# Supplementary Note: Residue replacements in a nanobody modelled against a DUF2147 domain-containing protein

The target was a DUF2147 domain-containing protein from *Cupriavidus*; the sequence used may be one domain of it.

Target sequence: MDRIRLLLLLTFTALHPLAWAAELSESDAGTYEWLKEDRTPMGVLYRFSRSGNKWVAFGKLPGKDWKAVSCDPGCEYRNSTAKEIQTYFPPSFREHNELACIQNMAQVFCRFTPVNEPRSRGYIFIVLVTGKPLPVRTRRLN

The binder was a nanobody, a single antibody domain that reaches its target mainly through three loops, CDR1, CDR2 and CDR3.

Starting design: QVQLQESGGGLVQPGGSLRLSCAASGTIISLIPMGWYRQAPGKERELVASITPYDRKYYAESVEGRFTISRDNVKNTLYLQMNSLKPEDTAMYYCRDFIFLSWGQGTQVTVSS

Predicted complex (target, then binder):
Amino acid sequence: MDRIRLLLLLTFTALHPLAWAAELSESDAGTYEWLKEDRTPMGVLYRFSRSGNKWVAFGKLPGKDWKAVSCDPGCEYRNSTAKEIQTYFPPSFREHNELACIQNMAQVFCRFTPVNEPRSRGYIFIVLVTGKPLPVRTRRLN
Amino acid sequence: QVQLQESGGGLVQPGGSLRLSCAASGTIISLIPMGWYRQAPGKERELVASITPYDRKYYAESVEGRFTISRDNVKNTLYLQMNSLKPEDTAMYYCRDFIFLSWGQGTQVTVSS
Repeated sequence: MDRIRLLLLLTFTALHPLAWAAELSESDAGTYEWLKEDRTPMGVLYRFSRSGNKWVAFGKLPGKDWKAVSCDPGCEYRNSTAKEIQTYFPPSFREHNELACIQNMAQVFCRFTPVNEPRSRGYIFIVLVTGKPLPVRTRRLN
Repeated sequence: QVQLQESGGGLVQPGGSLRLSCAASGTIISLIPMGWYRQAPGKERELVASITPYDRKYYAESVEGRFTISRDNVKNTLYLQMNSLKPEDTAMYYCRDFIFLSWGQGTQVTVSS
């Protein structure tokens, strides 16, 4: 009885908690900027916040006001599935980082947390509508 | 607010050419991904071509080699050059901003023999 319960706990811990524990939370709400490949600012800003149980986003371009990232139904953010995350990131990155992502039809926003250095977490956007997923390095501003 | 205005559609014979334009305001097309979609009657909208701020371009397999996406950053205008048009290209064509997810009103392309 006790050996079977212990094995089941270890099995469930290995199979289930990582996939369900990797979600964005209120602490990930903030303002982010897109970076060029050389890590200098690109000038595109995003602001993410929670509204109830949903994520909302605003975008800003240089010299323009903040505007909602919105469209008809179908542009709402949802949690990315484990299978979707596998298509965005190579196995070596996935092995070394805990990933939590939200997405809509056009883009993915991910937190990555290095398993060996959890305080060095970072964020990345992925543009989906370019035919191939296009990763965009980001920096959190606040 | 983002405003996208498509133009340049029309009626053309198979093998003909058209150039679609999308004049943008309230956004900066040089800094964001942009794209062209089409919707044939009874079909869902499908991505036809896209362009990134890094000038990386994508084309759907059905139009590759015949269509060319481009932009004029000074005029803030996106283009779709469509050559060797086929009846299957008949659709309403829309441009789209991939930051704010805005659509234009569309321009009709009809290819008939």

Residues were numbered sequentially along each chain, not by an antibody scheme. Both the structures and the effects of each replacement were computed with a structure prediction model; nothing was measured, and whether any of these designs binds is unknown.

In the starting model, the nanobody covered a largely nonpolar surface of the target, edged by lysines. From CDR1, binder I28 and I32 lay against target L61, with I28 also reaching P62 and K64, while P33 sat on W34 and V127. From CDR2, T52 and Y54 met L134, Y54 and P53 met M42, and Y58 met G131. CDR3 supplied the center: I99 lay between W34 and Y46, F98 touched V129, F100 covered G59, L61 and K67, and L101 reached V69, C71, C75 and A106. Framework residue V2 rested on K67.

Each mutant below was built on the incumbent, the best-ranked design at that point, and was compared with it.

## 1. I32D and F98I

The first mutant combined two replacements, I32D in CDR1 and F98I in CDR3. Together they were predicted to be severely damaging, and the starting design remained the incumbent. Before the change, I32 packed against target L61 and F98 against V129. Afterward the model placed neither new side chain reliably, so there were no new contacts to interpret. A negative charge beside nonpolar L61 may have contributed, but the pair could not be separated.

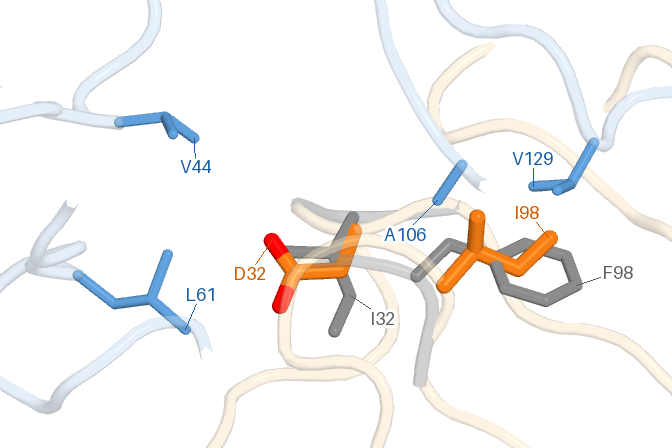
Close-up of I32D and F98I with target residues V44, L61, A106 and V129; the old side chains are gray, the new ones orange and the target's residues blue. These views use one predicted model apiece and draw its polar contacts as dashes; the text follows the consensus of the predictions, so the two can differ.

## 2. K57I and I99F

The next mutant carried K57I in CDR2 and I99F in CDR3. It ranked plainly higher than the starting design and became the incumbent. Residue 57 had no steady contact with the target as lysine or as isoleucine. At position 99, isoleucine had packed on W34 and Y46; phenylalanine kept both and extended to V44, G59 and L61, while its backbone hydrogen-bonded to Q107. R56 also gained contact with L134, and V2 lost K67. The larger nonpolar side chain at 99 probably helped by covering more of the nonpolar surface, although K57I was never tested alone.

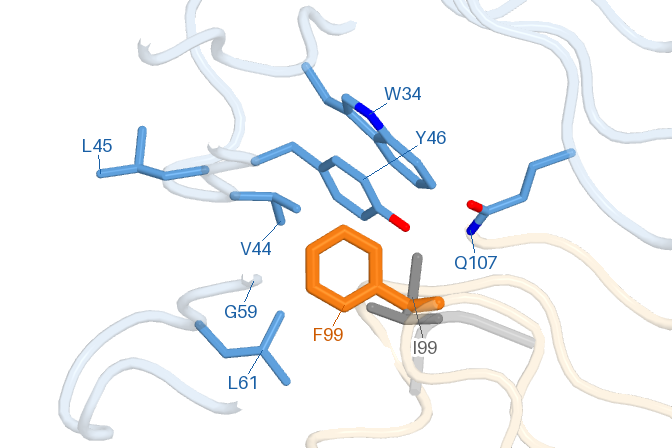
Close-up of I99F with target residues W34, V44, L45, Y46, G59, L61 and Q107.

## 3. Y54D and R56S

Two CDR2 residues were changed here, Y54D and R56S. The mutant ranked plainly lower, and the incumbent was kept. Y54 had packed on M42 and its side chain had hydrogen-bonded to the backbone of L35; D54 held no steady contact. R56 had lain against L134, and S56 likewise touched nothing consistently. Small new contacts from L47 to T130 and from F98 to V127 did not offset this in the ranking. Both new side chains were shorter, which plausibly explains the lost reach, but the share owed to each is unknown.

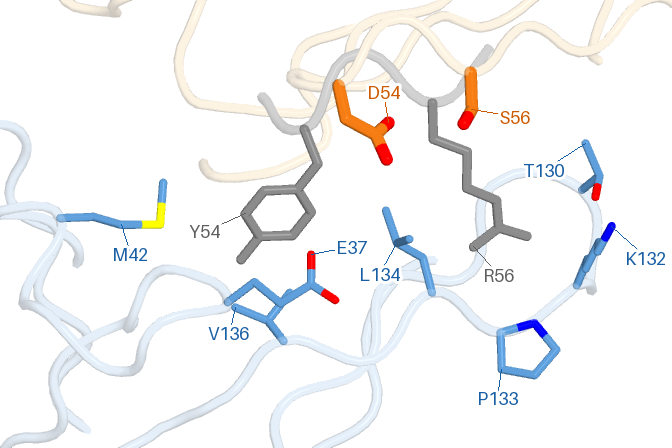
Close-up of Y54D and R56S with target residues E37, M42, T130, K132, P133, L134 and V136.

## 4. Y58W

This mutant had a single replacement in CDR2, Y58W. It was predicted to be tolerated, ranking about level with the incumbent, which was retained. Tyrosine had packed on T130 and G131, and tryptophan packed on the same two residues. One large aromatic side chain had taken the place of another, which likely accounts for the small effect.

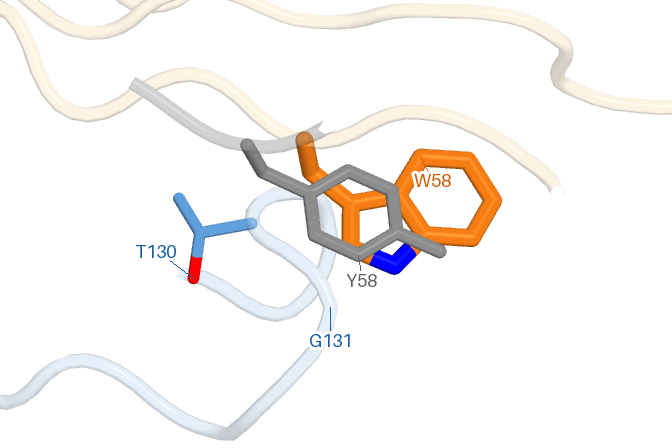
Close-up of Y58W with target residues T130 and G131.

## 5. G26E and F99E

Here G26E in CDR1 was combined with F99E in CDR3. The pair was predicted to be plainly damaging, so the incumbent stood. The backbone of G26 had hydrogen-bonded to K67; E26 made only slight contact with L61, K64 and K67. At position 99, the broad packing of phenylalanine shrank to W34 alone, with a hydrogen bond to Y46, and the backbone link to Q107 disappeared. Y54 picked up K36, E37 and V136, without rescuing the ranking. A charged group among mostly nonpolar neighbors at 99 was a likely cost, though this mutant could not apportion blame between the two changes.

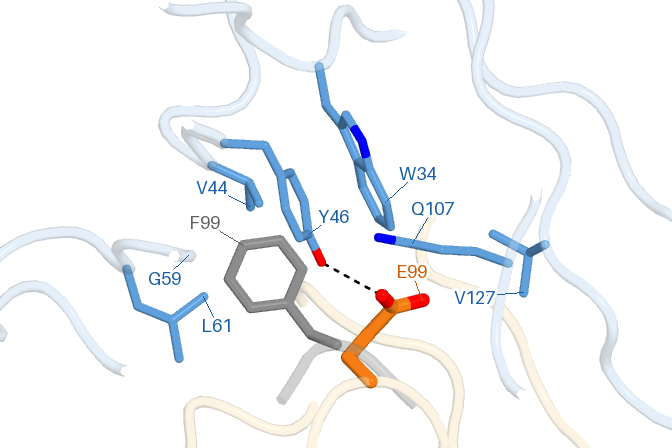
Close-up of F99E with target residues W34, V44, Y46, G59, L61, Q107 and V127.

## 6. T27G and Y58I

The sixth mutant joined T27G in CDR1 to Y58I in CDR2. It ranked about level with the incumbent, which stayed in place. Residue 27 only grazed L61 both before and after. I58 gave up T130 and G131 but found V129, K132 and L134 instead. Elsewhere, Y54 exchanged M42 for K36, and T52 lost L134. The nonpolar isoleucine appears to have found substitute packing, consistent with a forgiving position 58, although opposing effects from the two replacements could not be excluded.

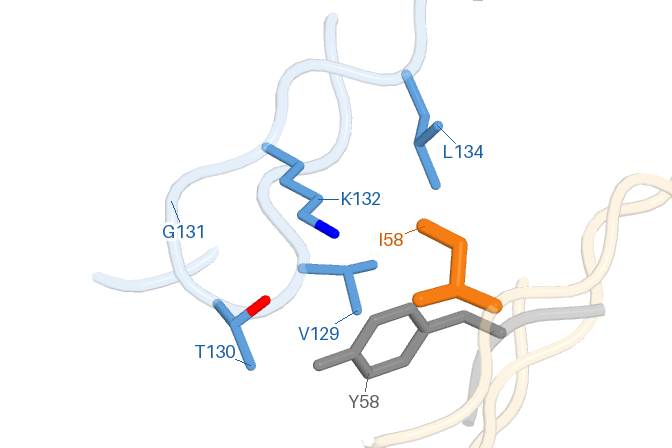
Close-up of Y58I with target residues V129, T130, G131, K132 and L134.

## 7. Y54D and L101G

Y54D appeared again, now alongside L101G in CDR3. This mutant ranked plainly lower, and the incumbent was not replaced. As before, D54 lost the packing on M42 and the side-chain hydrogen bond to the backbone of L35. L101 had packed on V69 and C75, whereas G101 only brushed S70. Glycine has no side chain with which to fill a nonpolar contact, so both sites probably lost something, but their contributions remained entangled.

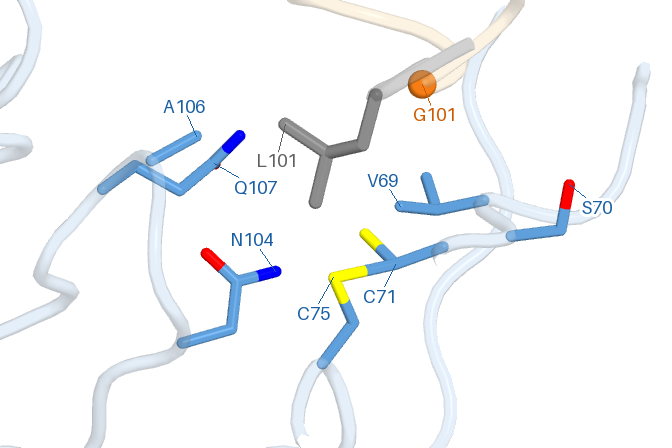
Close-up of L101G with target residues V69, S70, C71, C75, N104, A106 and Q107.

## 8. S102D

A single CDR3 residue was changed in this mutant, S102D. The replacement was predicted to be plainly advantageous and was carried forward in a new incumbent. Serine had made only marginal contact with S70. Aspartate formed a salt bridge with K67, and V2 also regained its packing on that lysine. The pairing of opposite charges is the likely reason for the improvement.

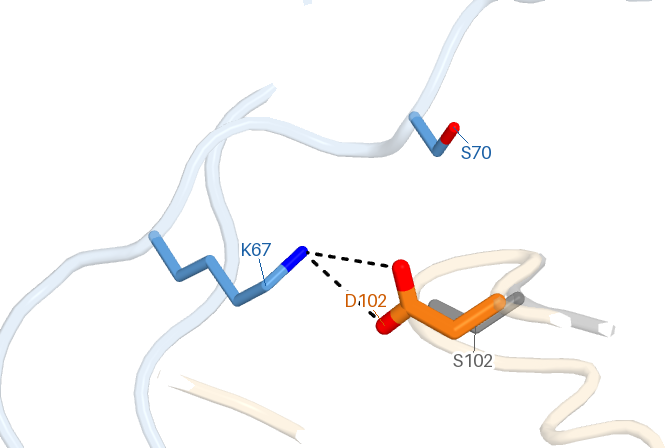
Close-up of S102D with target residues K67 and S70.

## 9. T52V

In CDR2, threonine was exchanged for valine, T52V. The mutant ranked plainly lower, leaving the incumbent unchanged. Both side chains packed on L134, and F98 even gained contact with A106. The listed contacts therefore do not explain the drop. Valine is close to threonine in size but lacks its hydroxyl, so the polar group may have mattered in some way the contacts did not show.

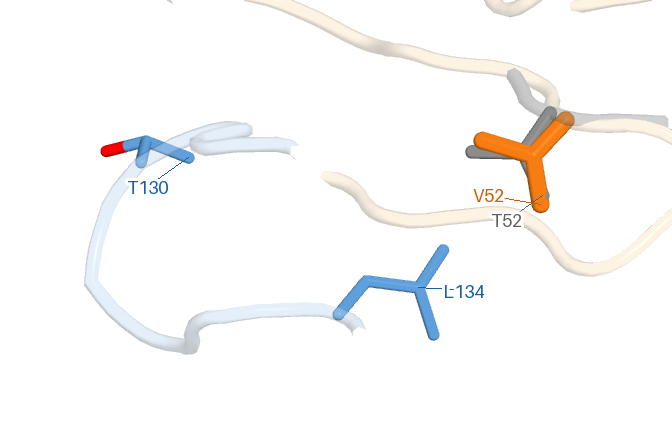
Close-up of T52V with target residues T130 and L134.

## 10. S50M

The replacement here was S50M, also in CDR2. It was predicted to be plainly damaging, and the incumbent was kept. The side chain of S50 had hydrogen-bonded to the backbone of V129. M50 packed on V127 and V129 instead, and nearby contacts shifted: Y54 lost its hydrogen bond to the backbone of L35, and R56 lost L134. The long nonpolar side chain probably could not make up for the lost polar contact and the disturbance around it.

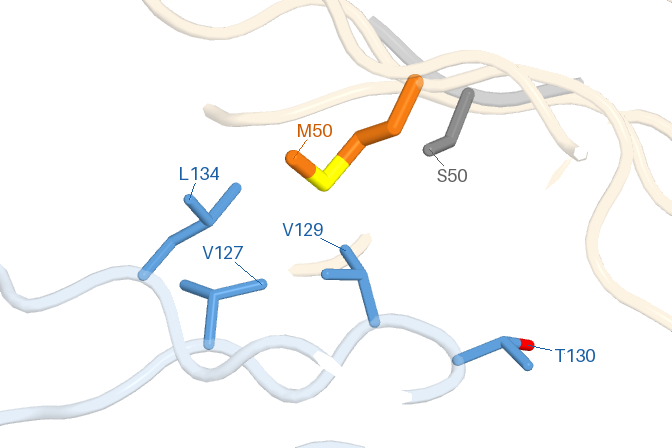
Close-up of S50M with target residues V127, V129, T130 and L134.

## 11. F99Y

Position 99 was revisited with F99Y, which adds a single hydroxyl to the ring. The mutant ranked plainly lower, and the incumbent remained. Y99 still packed on V44, Y46, G59 and L61, but lost W34 and the backbone hydrogen bond to Q107. Its side chain gained hydrogen bonds to the backbones of L45 and K60. These evidently did not compensate in the prediction, perhaps because a polar group was poorly suited to this mostly nonpolar site.

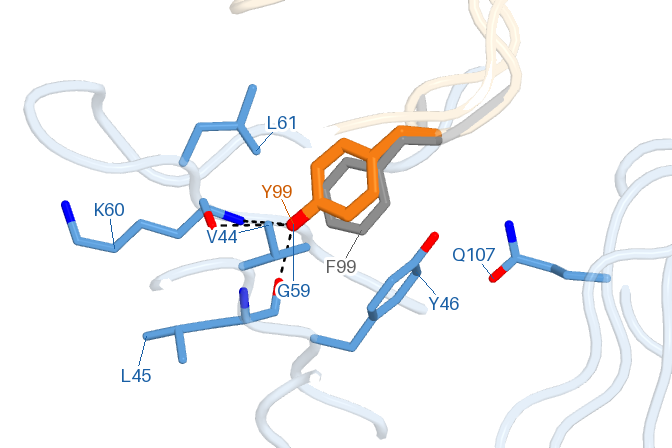
Close-up of F99Y with target residues V44, L45, Y46, G59, K60, L61 and Q107.

## 12. F99E

F99E was now tested without a partner. It was predicted to be severely damaging, so the incumbent held. Phenylalanine had packed on W34, V44, Y46, G59 and L61; with glutamate, the model offered no reliable placement from which to read contacts. The result supports the view that a negative charge was unwelcome at 99, whatever G26E had added in the earlier pair.

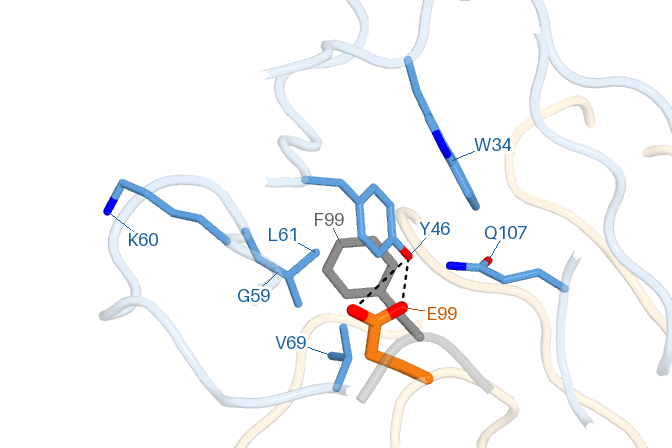
Close-up of F99E with target residues W34, Y46, G59, K60, L61, V69 and Q107.

## 13. I28L

In CDR1, isoleucine was replaced by its isomer leucine, I28L. The mutant ranked plainly lower and the incumbent was retained. I28 had packed on L61, P62 and K64; L28 kept L61 and K64 but lost P62. Since the two side chains match in size and polarity, the difference in shape is the likeliest cause.

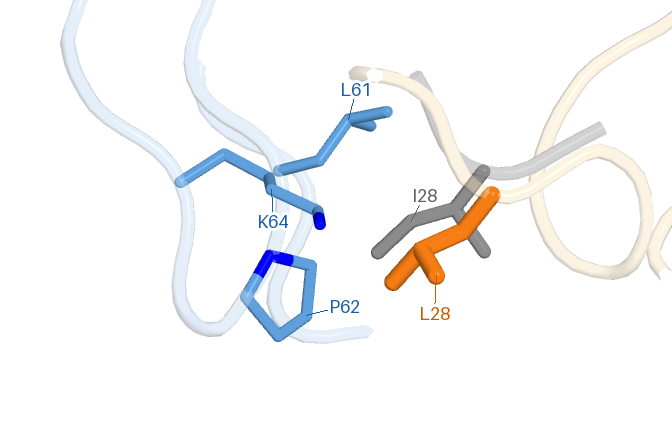
Close-up of I28L with target residues L61, P62 and K64.

## 14. F99V

This mutant placed a smaller nonpolar residue at the center of CDR3, F99V. It was predicted to be severely damaging, and the incumbent stayed. V99 still packed on W34, V44 and Y46 but no longer reached G59 or L61, and its backbone hydrogen-bonded to Y46 rather than Q107. Contacts farther away also weakened, including I28 with P62 and P53 with M42. Valine was probably too small to fill the site.

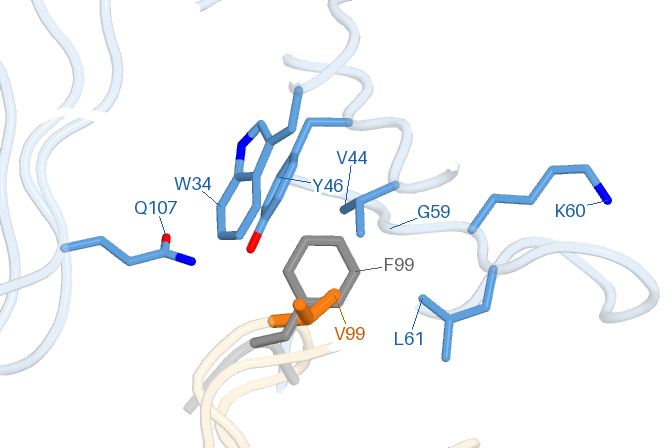
Close-up of F99V with target residues W34, V44, Y46, G59, K60, L61 and Q107.

## 15. F100T

The neighboring CDR3 residue was changed next, F100T. The mutant ranked far higher and became the incumbent. F100 had packed on G59, L61 and K67, with a backbone-to-backbone hydrogen bond to S70; T100 kept only K67. Around it, F99 shifted away from W34 and now covered K60 and V69 as well as V44, Y46, G59 and L61. F98 gained M105 and A106, and Y54 gained W34. The smaller side chain may have left room for these neighbors to settle, but the contacts alone do not account for so large a gain.

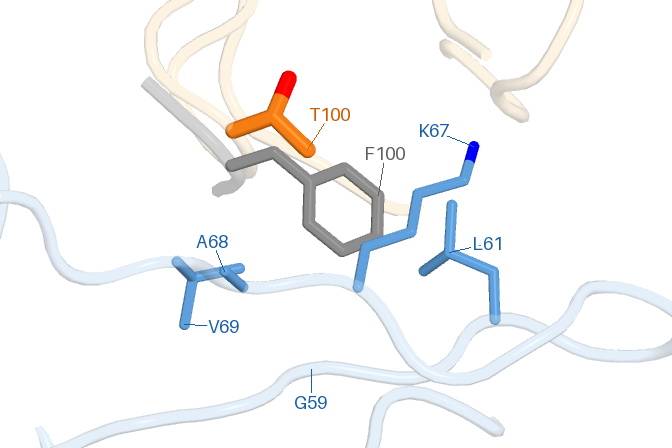
Close-up of F100T with target residues G59, L61, K67, A68 and V69.

## 16. F99W

With threonine at 100, position 99 received the largest aromatic residue, F99W. The replacement was predicted to be severely damaging, and the incumbent was kept. W99 held Y46, G59, K60, L61 and V69, losing only V44 among its direct contacts, while Y54 lost W34 and F98 lost M105. Tryptophan's extra bulk may have disturbed the surrounding fit, though the modest contact changes do not fully explain the size of the drop.

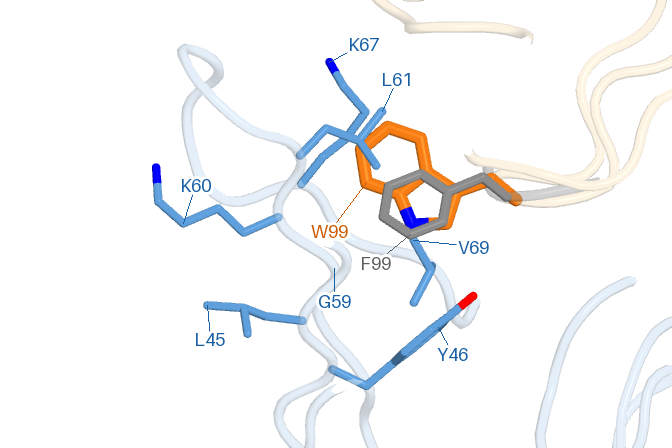
Close-up of F99W with target residues L45, Y46, G59, K60, L61, K67 and V69.

## 17. S50M

S50M was tried once more, on the updated background. It again ranked plainly lower, and the incumbent stood. The side-chain hydrogen bond from S50 to the backbone of V129 was lost, leaving M50 packed on V129. Y54 exchanged W34 and M42 for E37, and P53 moved from M42 to W34. The repeated result suggests that the polar serine was preferred in both backgrounds.

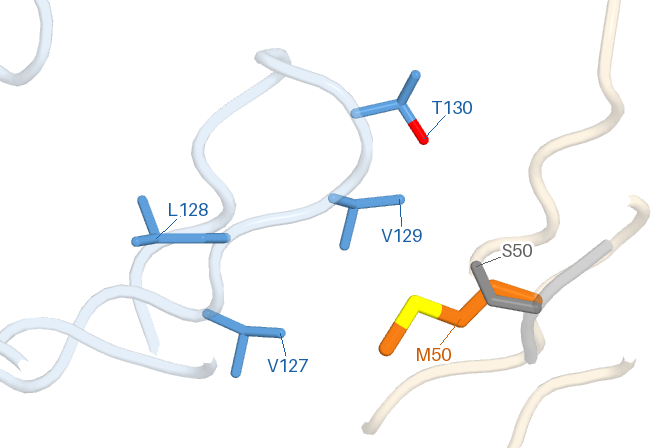
Close-up of S50M with target residues V127, L128, V129 and T130.

## Final design and what this target favored

The best-ranked design combined K57I, I99F, F100T and S102D, and was predicted to be far better than the start.

Final design: QVQLQESGGGLVQPGGSLRLSCAASGTIISLIPMGWYRQAPGKERELVASITPYDRIYYAESVEGRFTISRDNVKNTLYLQMNSLKPEDTAMYYCRDFFTLDWGQGTQVTVSS

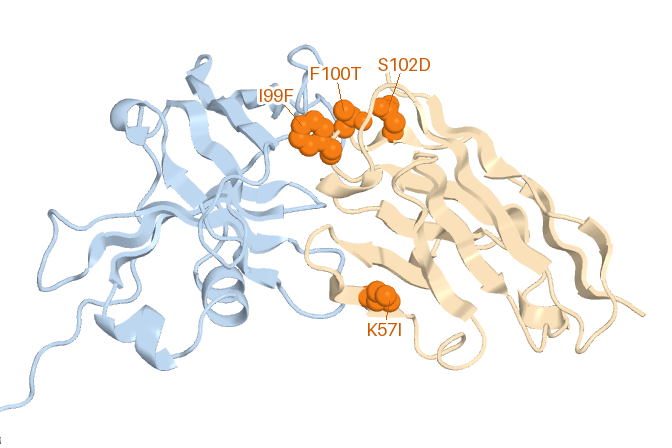
The whole final complex, with the target in pale blue, the binder in pale orange and the side chains that differ from the start shown as orange spheres.

The predictions favored a nonpolar CDR3 center ringed by selective polar contacts. Position 99 carried the most consistent lesson: it wanted phenylalanine, set among V44, Y46, G59, K60, L61 and V69. Valine, tyrosine, tryptophan and glutamate all ranked lower, so size and lack of polarity both seemed to matter. The original isoleucine was also outranked, though only in a pair with K57I. Beside it, threonine was strongly preferred to phenylalanine at 100, a reminder that more packing is not always better. At 102, an acidic residue suited the positive charge of K67.

In CDR2, position 50 favored a small polar side chain that could hydrogen-bond to the backbone of V129, and position 52 favored threonine over valine for reasons the contacts left open. Tyrosine at 54 appeared valuable for M42 and the backbone of L35, but aspartate was tested there only in pairs. Position 58 was more permissive: tryptophan was tolerated alone, and isoleucine alongside T27G. In CDR1, isoleucine at 28 was preferred to leucine against L61 and P62.

For a new binder to this surface, the predictions advise against placing acids in the nonpolar center, against trading the serine at 50 for a long nonpolar side chain, and against assuming that a bulkier aromatic will fit at 99. Changes at 26, 32, 56, 98 and 101 accompanied lower rankings only in combination, so keeping the original residues there is a cautious choice, not an established rule.